The target is SH2 domain-containing adapter protein F, possibly just one domain of it: MGGLDSEGPGRDVLFLSLILSWYHGAISRTDAENLLRLCKEASYLVRNSETSKNDFSLSLKSSQGFMHMKLSRTKEHKYVLGQNSPPFSSVPEIVHHYASRKLPIKGAEHMSLLYPVAIRTL

The starting binder is a nanobody of 125 residues: QVQLVESGGGVVQPGRSLRLSCAASGSISSINVMGWYRQAPGKQRELVASIEKKNGKTNYADSVKGRFTISRDNSKNTMYLQMNSLKPEDTAVYYCYASPFGGVIFEDSSDYKYWGQGTQVTVSS

Modelled complex:
């Protein structure tokens, strides 16, 4: 299973929808900000990158405003959050890892990915 | 508000060196990282090097490792980029940037809050 490969197991749909509820697909940066505007600090979602087809964006509410960070795909088909994270096999693993650990980001070390913003039916 | 002023660009022959400077002023206590992006004609800005304010940790693009060195003088709030063994492909406008967040790659360059005006580096034979 790659980054956000939706061709995953059909029999685990309920579990995957719980894990991937924070994935919003092709919504814009502005749409992500509108969803996060009234959310508390450490609320987040993942969406497709507007600037790179193979990357994703992690949109996070902080006390200083919105942060839109790349989840970058490496040559080895792994994913990283910036320059200080280890490589992970998938974006869900990054999200899981930083749900219980502080972000590897100077200036945001007090934060974790605590409150997923669930996808809404359009 | 943070202001960044670059200097030290110019025209040099391949194999020569330049040192870029970036002086920071204003509300600099909130800044945790400074660095350099460059933009060649017709290309997107690319990260060249960064340095974290507190621990001095540096990061470099693969294309410049071993040739470029980033450093800071905290007493003067000035960052430097020593560029050795310059190649024609290093020709670009070099932009100083500053951010309250280090170790992150933002989706868009505008997310790095503060930018200088840029300084031209031209490497030609």
């Amino acid at each position: 299973m790659g980054g956000l490969d939706s061709e995953g197991p059909g029999r685990d749909v309920l579990f995957l929808s719980l894990i991937l509820s924070w994935y919003h697909g092709a919504i814009s940066r502005t749409d992500a900000e509108n969803l996060l505007r009234l959310c508390k600090e450490a609320s987040y979602l993942v969406r497709n990158s507007e600037t790179s087809k193979n990357d994703f964006s992690l949109s996070l509410k902080s006390s200083q405003g919105f942060m839109h960070m790349k989840l970058s795909r490496t040559k080895e088909h792994k994913y990283v959050l910036g320059q200080n994270s280890p490589p992970f096999s998938s974006v869900p693993e990054i999200v899981h890892h930083y749900a219980s650990r502080k972000l590897p980001i100077k200036g945001a070390e007090h934060m974790s990915l605590l409150y997923p913003v669930a996808i809404r039916t359009l | 508000q943070v202001q960044l002023v670059e200097s030290g660009g110019g025209v040099v022959q391949p194999g020569r060196s330049l040192r870029l400077s970036c002086a920071a002023s204003g509300s600099i206590s909130s800044i945790n990282v400074m660095g350099w992006y460059r933009q060649a004609p017709g290309k997107q800005r690319e990260l060249v090097a960064s340095i974290e304010k507190k621990n001095g940790k540096t990061n470099y693009a693969d294309s410049v490792k071993g040739r470029f060195t980033i450093s800071r003088d905290n007493s003067k709030n000035t960052m430097y980029l020593q560029m050795n063994s310059l190649k024609p492909e290093d020709t670009a406008v070099y932009y100083c940037y500053a951010s309250p967040f280090g170790g992150v790659i933002f989706e868009d360059s505008s997310d790095y809050k503060y930018w200088g005006q840029g300084t031209q580096v031209t490497v030609s034979s």

The site spans a helix carrying target R29, strands carrying R47, S57 and M67 through K70, and loops that include Q83, N84 and P104 through A108. The nanobody reaches it with its three binding loops, CDR1, CDR2 and CDR3. Numbering runs sequentially along each chain, with no antibody scheme. Every structure and outcome here is predicted by a computer model rather than measured.

## Position 32

Q: How does N32T, in the binder's CDR1, compare with the start?

A: It ranks about the same, and the start stays. Asparagine and threonine both rest against target K106, so one small polar side chain seems as good as the other.

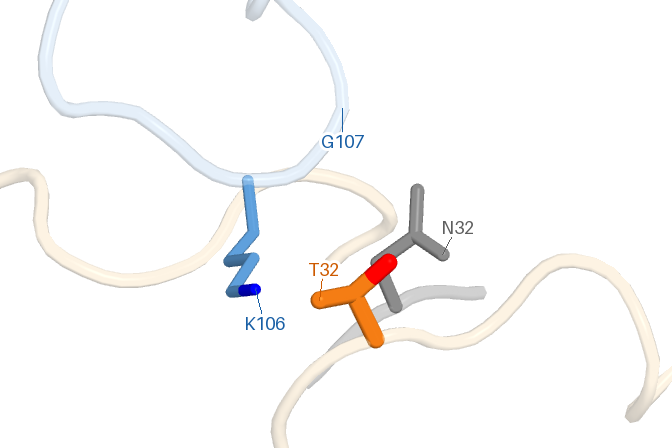
N32T near target K106 and G107, with the old side chain gray, the new one orange and target residues blue. Each close-up shows one of several predicted models, with close polar atoms joined by dashes; the text follows the consensus of the predictions, so the two can differ.

## Positions 107 and 111

Q: What happens with E107N+D111S in CDR3?

A: The pair brings a large predicted loss, and the binder can no longer be placed reliably. Binder E107 forms salt bridges with target R29 and R47 and hydrogen bonds to S57 and the H68 backbone, despite the like charge of E50 nearby. Binder D111 also pairs with R29. Neutralizing both acids probably leaves the arginines without partners, though the blame cannot be divided.

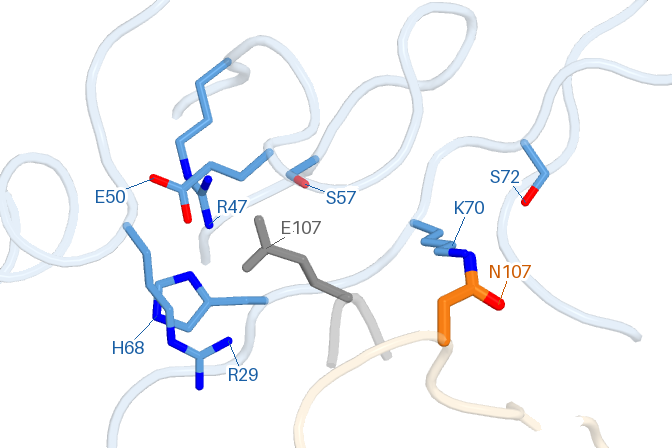
E107N laid onto the earlier pose, near target R29, R47, E50, S57 and H68.

## Positions 103 and 104

Q: How does G103S+V104I, slightly enlarging two CDR3 residues, fare?

A: It ranks far lower, with no dependable pose. Binder G103 makes a backbone hydrogen bond with target Q83, and V104 nestles against target M69 and I105. Either position may lack room for extra atoms, or the loop may need glycine's flexibility.

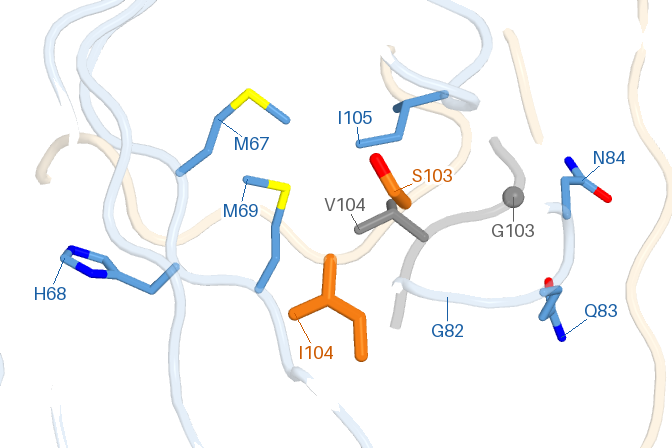
G103S+V104I laid onto the earlier pose, near target M69, Q83 and I105.

## An aromatic ring at 111

Q: What does D111F do on its own?

A: It is computed to be strongly unfavorable, and the pose becomes uncertain. Phenylalanine cannot make the aspartate's salt bridge to target R29, and its nonpolar bulk probably suits this charged spot poorly.

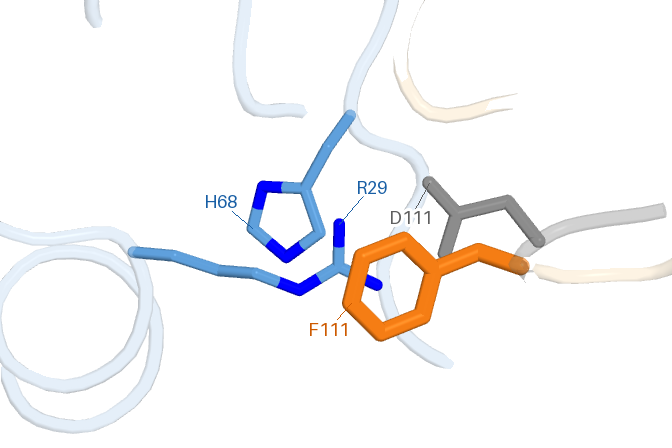
D111F laid onto the earlier pose, near target R29 and H68.

## A positive charge at 111

Q: And what about D111R?

A: This too ranks far lower, without a trustworthy pose. Replacing the acid with a long, positive side chain would turn attraction to target R29 into repulsion.

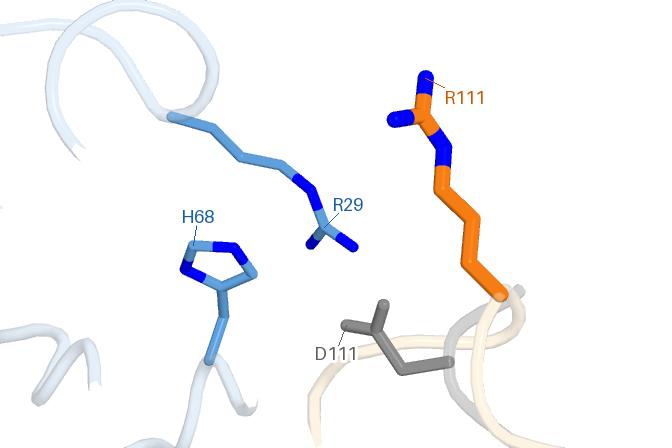
D111R laid onto the earlier pose, near target R29 and H68.

## Position 102

Q: What comes of G102A, which adds a methyl group in CDR3?

A: It is a predicted gain and becomes the best design so far. Alanine keeps the glycine's backbone hydrogen bond with target K106 and now also packs against that residue. The added contact is a likely reason, and alanine may also steady the loop.

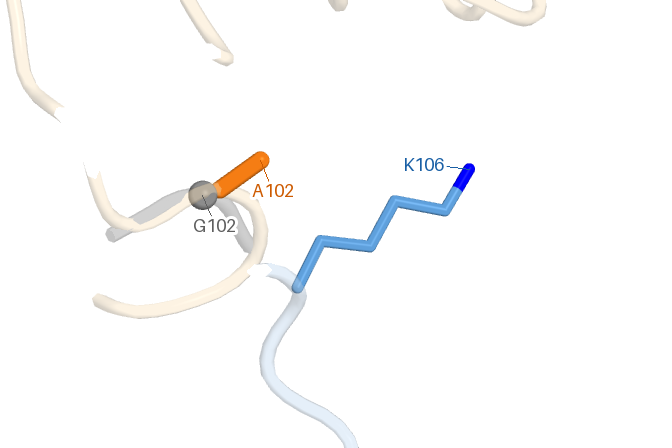
G102A beside target K106.

## Positions 55 and 108

Q: With A102 in place, how does N55D+D108P, in CDR2 and CDR3, do?

A: The predicted loss is large, and no clear pose emerges. Binder N55 has no lasting target contact and D108 only grazes target R29, so contacts explain little. Proline restricts the backbone and might distort the loop next to binder E107, but neither change is tested alone.

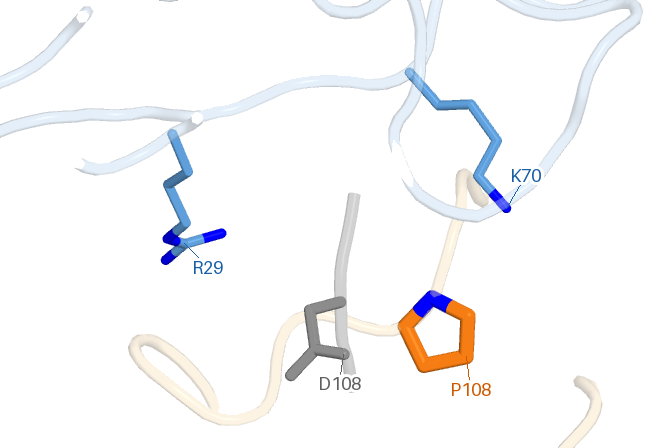
D108P laid onto the earlier pose, near target R29 and K70.

## Positions 103 and 104 again

Q: How does G103Y+V104L compare with the best design so far?

A: It ranks far lower and cannot be positioned with confidence. Tyrosine adds a ring where glycine's backbone bonds to target Q83, while leucine reshapes the side chain facing target M69 and I105. Both enlarged pairs tried here fare badly, which suggests a tight fit without showing which position matters more.

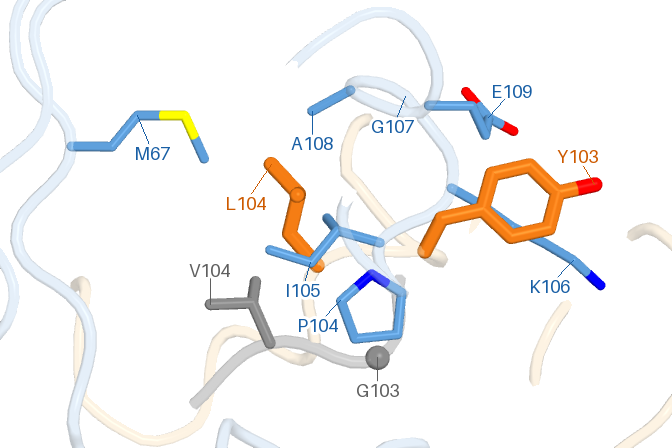
G103Y+V104L laid onto the earlier pose, near target M67 and P104 through E109.

## Positions 32 and 33

Q: What is the effect of N32K+V33A in CDR1?

A: The pair is computed to be favorable and joins A102 in the best design so far. Binder N32 by now only brushes target K106 and G107, whereas K32 packs against K106, perhaps through its long hydrocarbon stem. Position 33 makes no steady target contact before or after, and binder S50 gains a hydrogen bond to target Q83. Neither change can claim the credit alone.

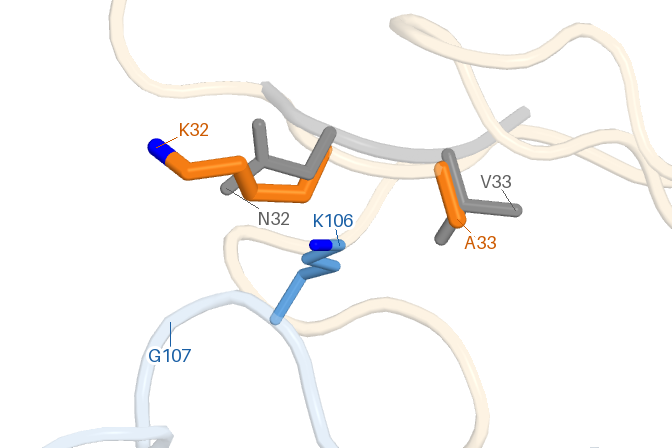
N32K+V33A near target K106 and G107.

## Positions 59 and 101

Q: Where does N59A+F101H, in CDR2 and CDR3, rank?

A: Far lower, with the binder's placement in doubt. Binder F101 lies on a largely nonpolar patch of target M67, I105, G107 and A108, which the smaller, more polar histidine may cover poorly. Shortening binder N59 could also cost its packing against target Q83.

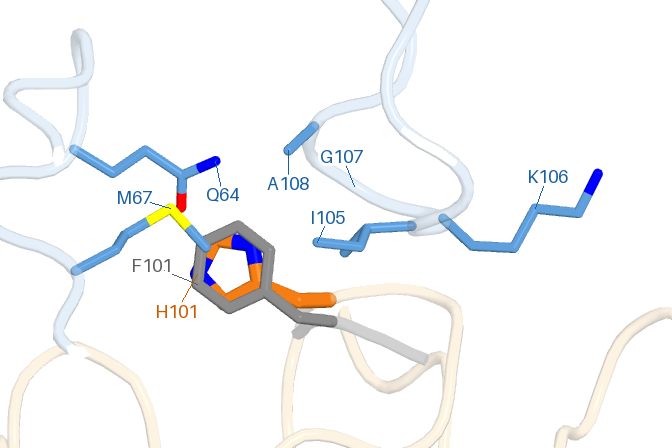
F101H laid onto the earlier pose, near target M67, I105, G107 and A108.

## Positions 54 and 110

Q: What follows from K54G+S110T, in CDR2 and CDR3?

A: The prediction is essentially unchanged, and the pair is not kept. Position 54 stays clear of the target, and T110 loses the serine's glancing contact with target R29. New hydrogen bonds link binder K53 to target K106 and binder Y112 to the backbone of target Q64 and F66, without lifting the rank.

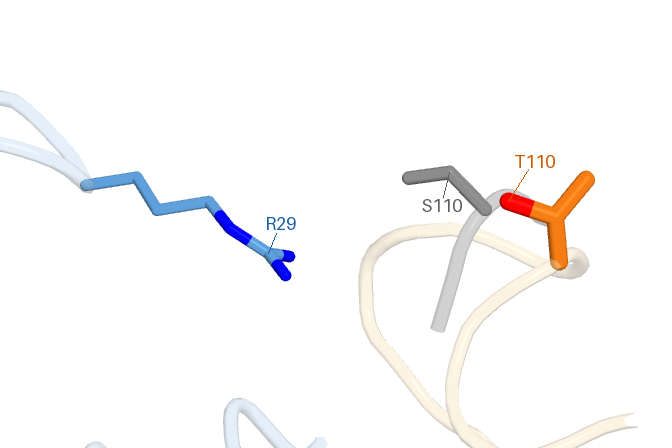
S110T near target R29.

## Positions 101 and 106

Q: How does F101Y+F106V, replacing two CDR3 phenylalanines, turn out?

A: It is computed to be very unfavorable, leaving no reliable pose. Tyrosine brings a hydroxyl to the nonpolar patch around target M67 and I105. Valine removes the ring that binder F106 lays on target M67 and M69. Either could disrupt the hydrophobic packing.

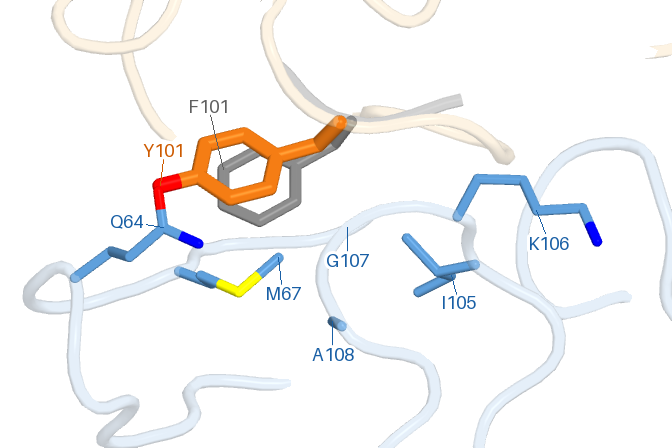
F101Y laid onto the earlier pose, near target M67, I105, G107 and A108.

## Position 54

Q: What does K54G do by itself?

A: It ranks level with the best design so far and is not carried forward. Neither lysine nor glycine holds a contact with the target, so this CDR2 side chain appears dispensable.

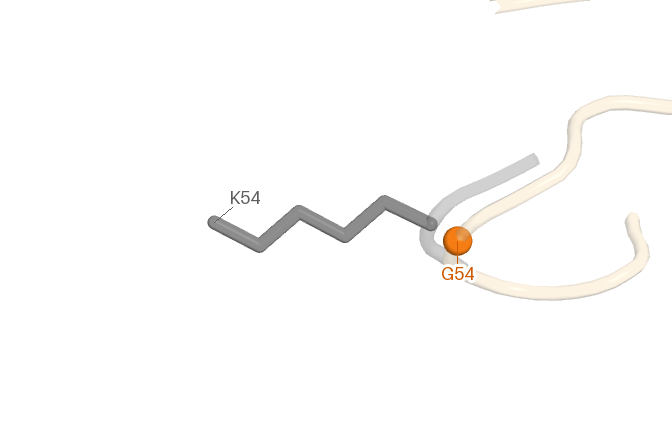
K54G, with no target residue close enough to be drawn.

## An amide at 111

Q: How does D111N, which keeps the size but drops the charge, fare?

A: It is a predicted loss, though milder than with phenylalanine or arginine. Binder N111 gives up the salt bridge to target R29, instead packing on H68 and hydrogen bonding to its backbone. Binder D108 and S110 take up R29, and binder I105 meets target G82, but binder S50 and E52 lose their hydrogen bonds to target Q83 and N84. A small polar residue seems to preserve the pose, while the charge appears to suit it better.

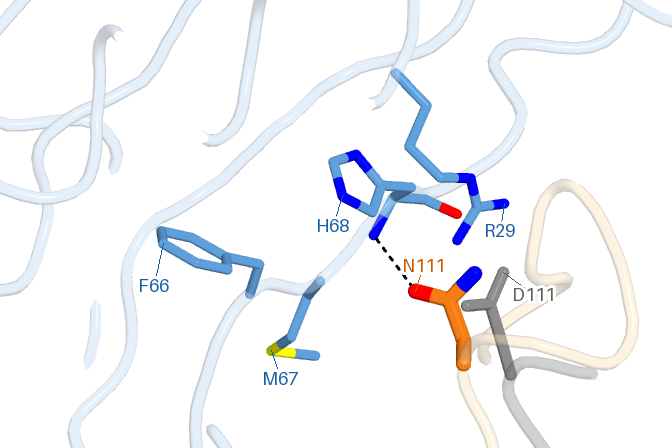
D111N near target R29, F66, M67 and H68.

## Positions 53 and 100

Q: What about K53T+P100R, in CDR2 and CDR3?

A: The result is computed to be neutral, so the best design so far stands. Position 53 has no steady target contact either way. Like the proline, R100 only skims target K106 and G107, now along with Q64. Binder Y112 gains backbone contacts with target Q64 and F66 and packs on M67, to no evident benefit.

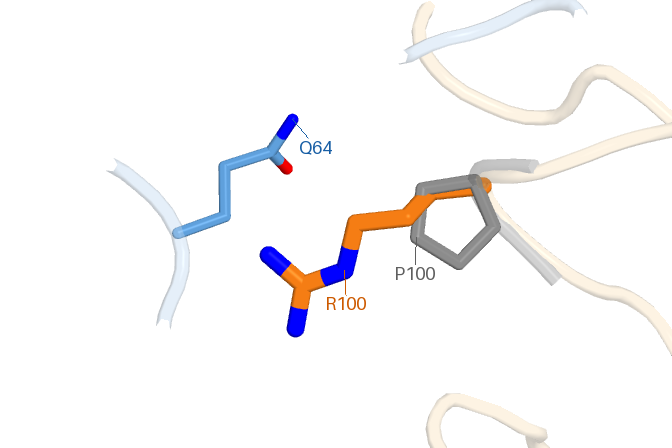
P100R near target Q64.

## Positions 50 and 100

Q: How does S50D+P100V, also in CDR2 and CDR3, compare?

A: It ranks lower. D50 loses the serine's hydrogen bond to target Q83, and binder N59 stops packing there. V100 makes only light contacts, as arginine does, and binder Y112 gains the same contacts as in the previous design. The loosened hold on Q83 is a plausible cause, though S50D is not isolated.

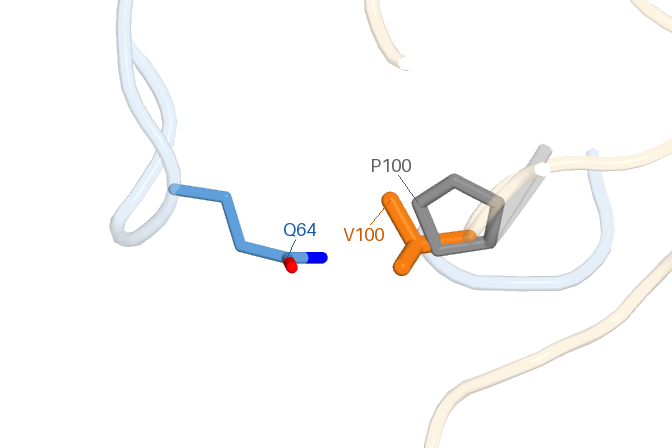
P100V near target Q64.

## Position 106

Q: What happens when F106Y adds a hydroxyl in CDR3?

A: A large predicted loss follows, and the pose is no longer dependable. Binder F106 sits against target M67 and M69, where a hydroxyl may find neither room nor a hydrogen-bonding partner.

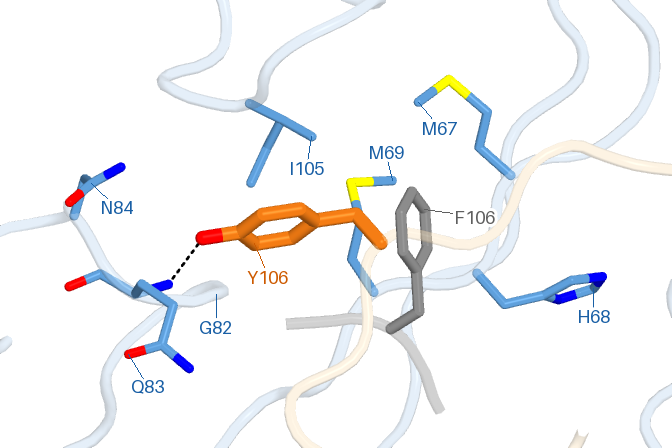
F106Y laid onto the earlier pose, near target M67, M69 and Q83.

## The final design

The best design overall carries N32K+V33A+G102A. It ranks far higher than the start, and its interface is predicted with confidence.

Its sequence is: QVQLVESGGGVVQPGRSLRLSCAASGSISSIKAMGWYRQAPGKQRELVASIEKKNGKTNYADSVKGRFTISRDNSKNTMYLQMNSLKPEDTAVYYCYASPFAGVIFEDSSDYKYWGQGTQVTVSS

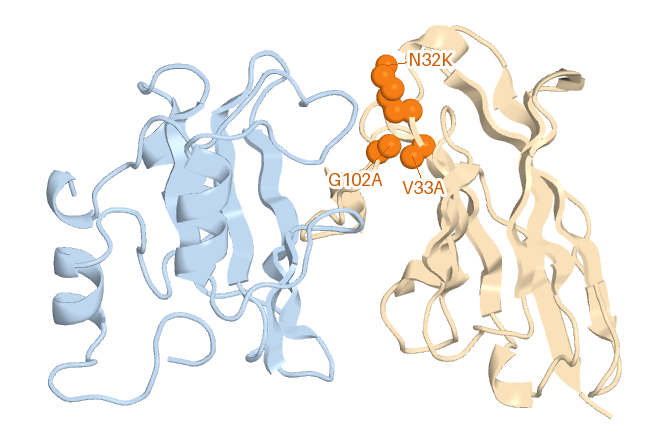
The final complex, with the target pale blue, the binder pale orange and side chains that differ from the start as orange spheres.

## What this target wants

The predictions favor a CDR3 whose backbone hydrogen bonds to target H68, K70, Q83 and K106, with hydrophobic side chains alongside. Binder F101, V104 and F106 cover target M67, M69 and I105, while binder I105 packs on target K70 and Q83. Acids at binder 107 and 111 complement target R29 and R47, with the clearest evidence for aspartate at 111.

Around this core, the predictions favor alanine at binder 102 and the K32 and A33 pair, with A102 and K32 touching target K106. Polar binder residues S50, E52, K57 and N59 hold target Q83 and N84, and framework D62 pairs with target K75. Binder positions 53, 54, 100 and 110 appear tolerant of the changes tried.

The predictions argue against removing or reversing the charge at 111, adding a hydroxyl at 106 and enlarging 103 and 104 together. More polar rings at 101, proline at 108 and aspartate at 50 also call for caution, although each appears only alongside another change.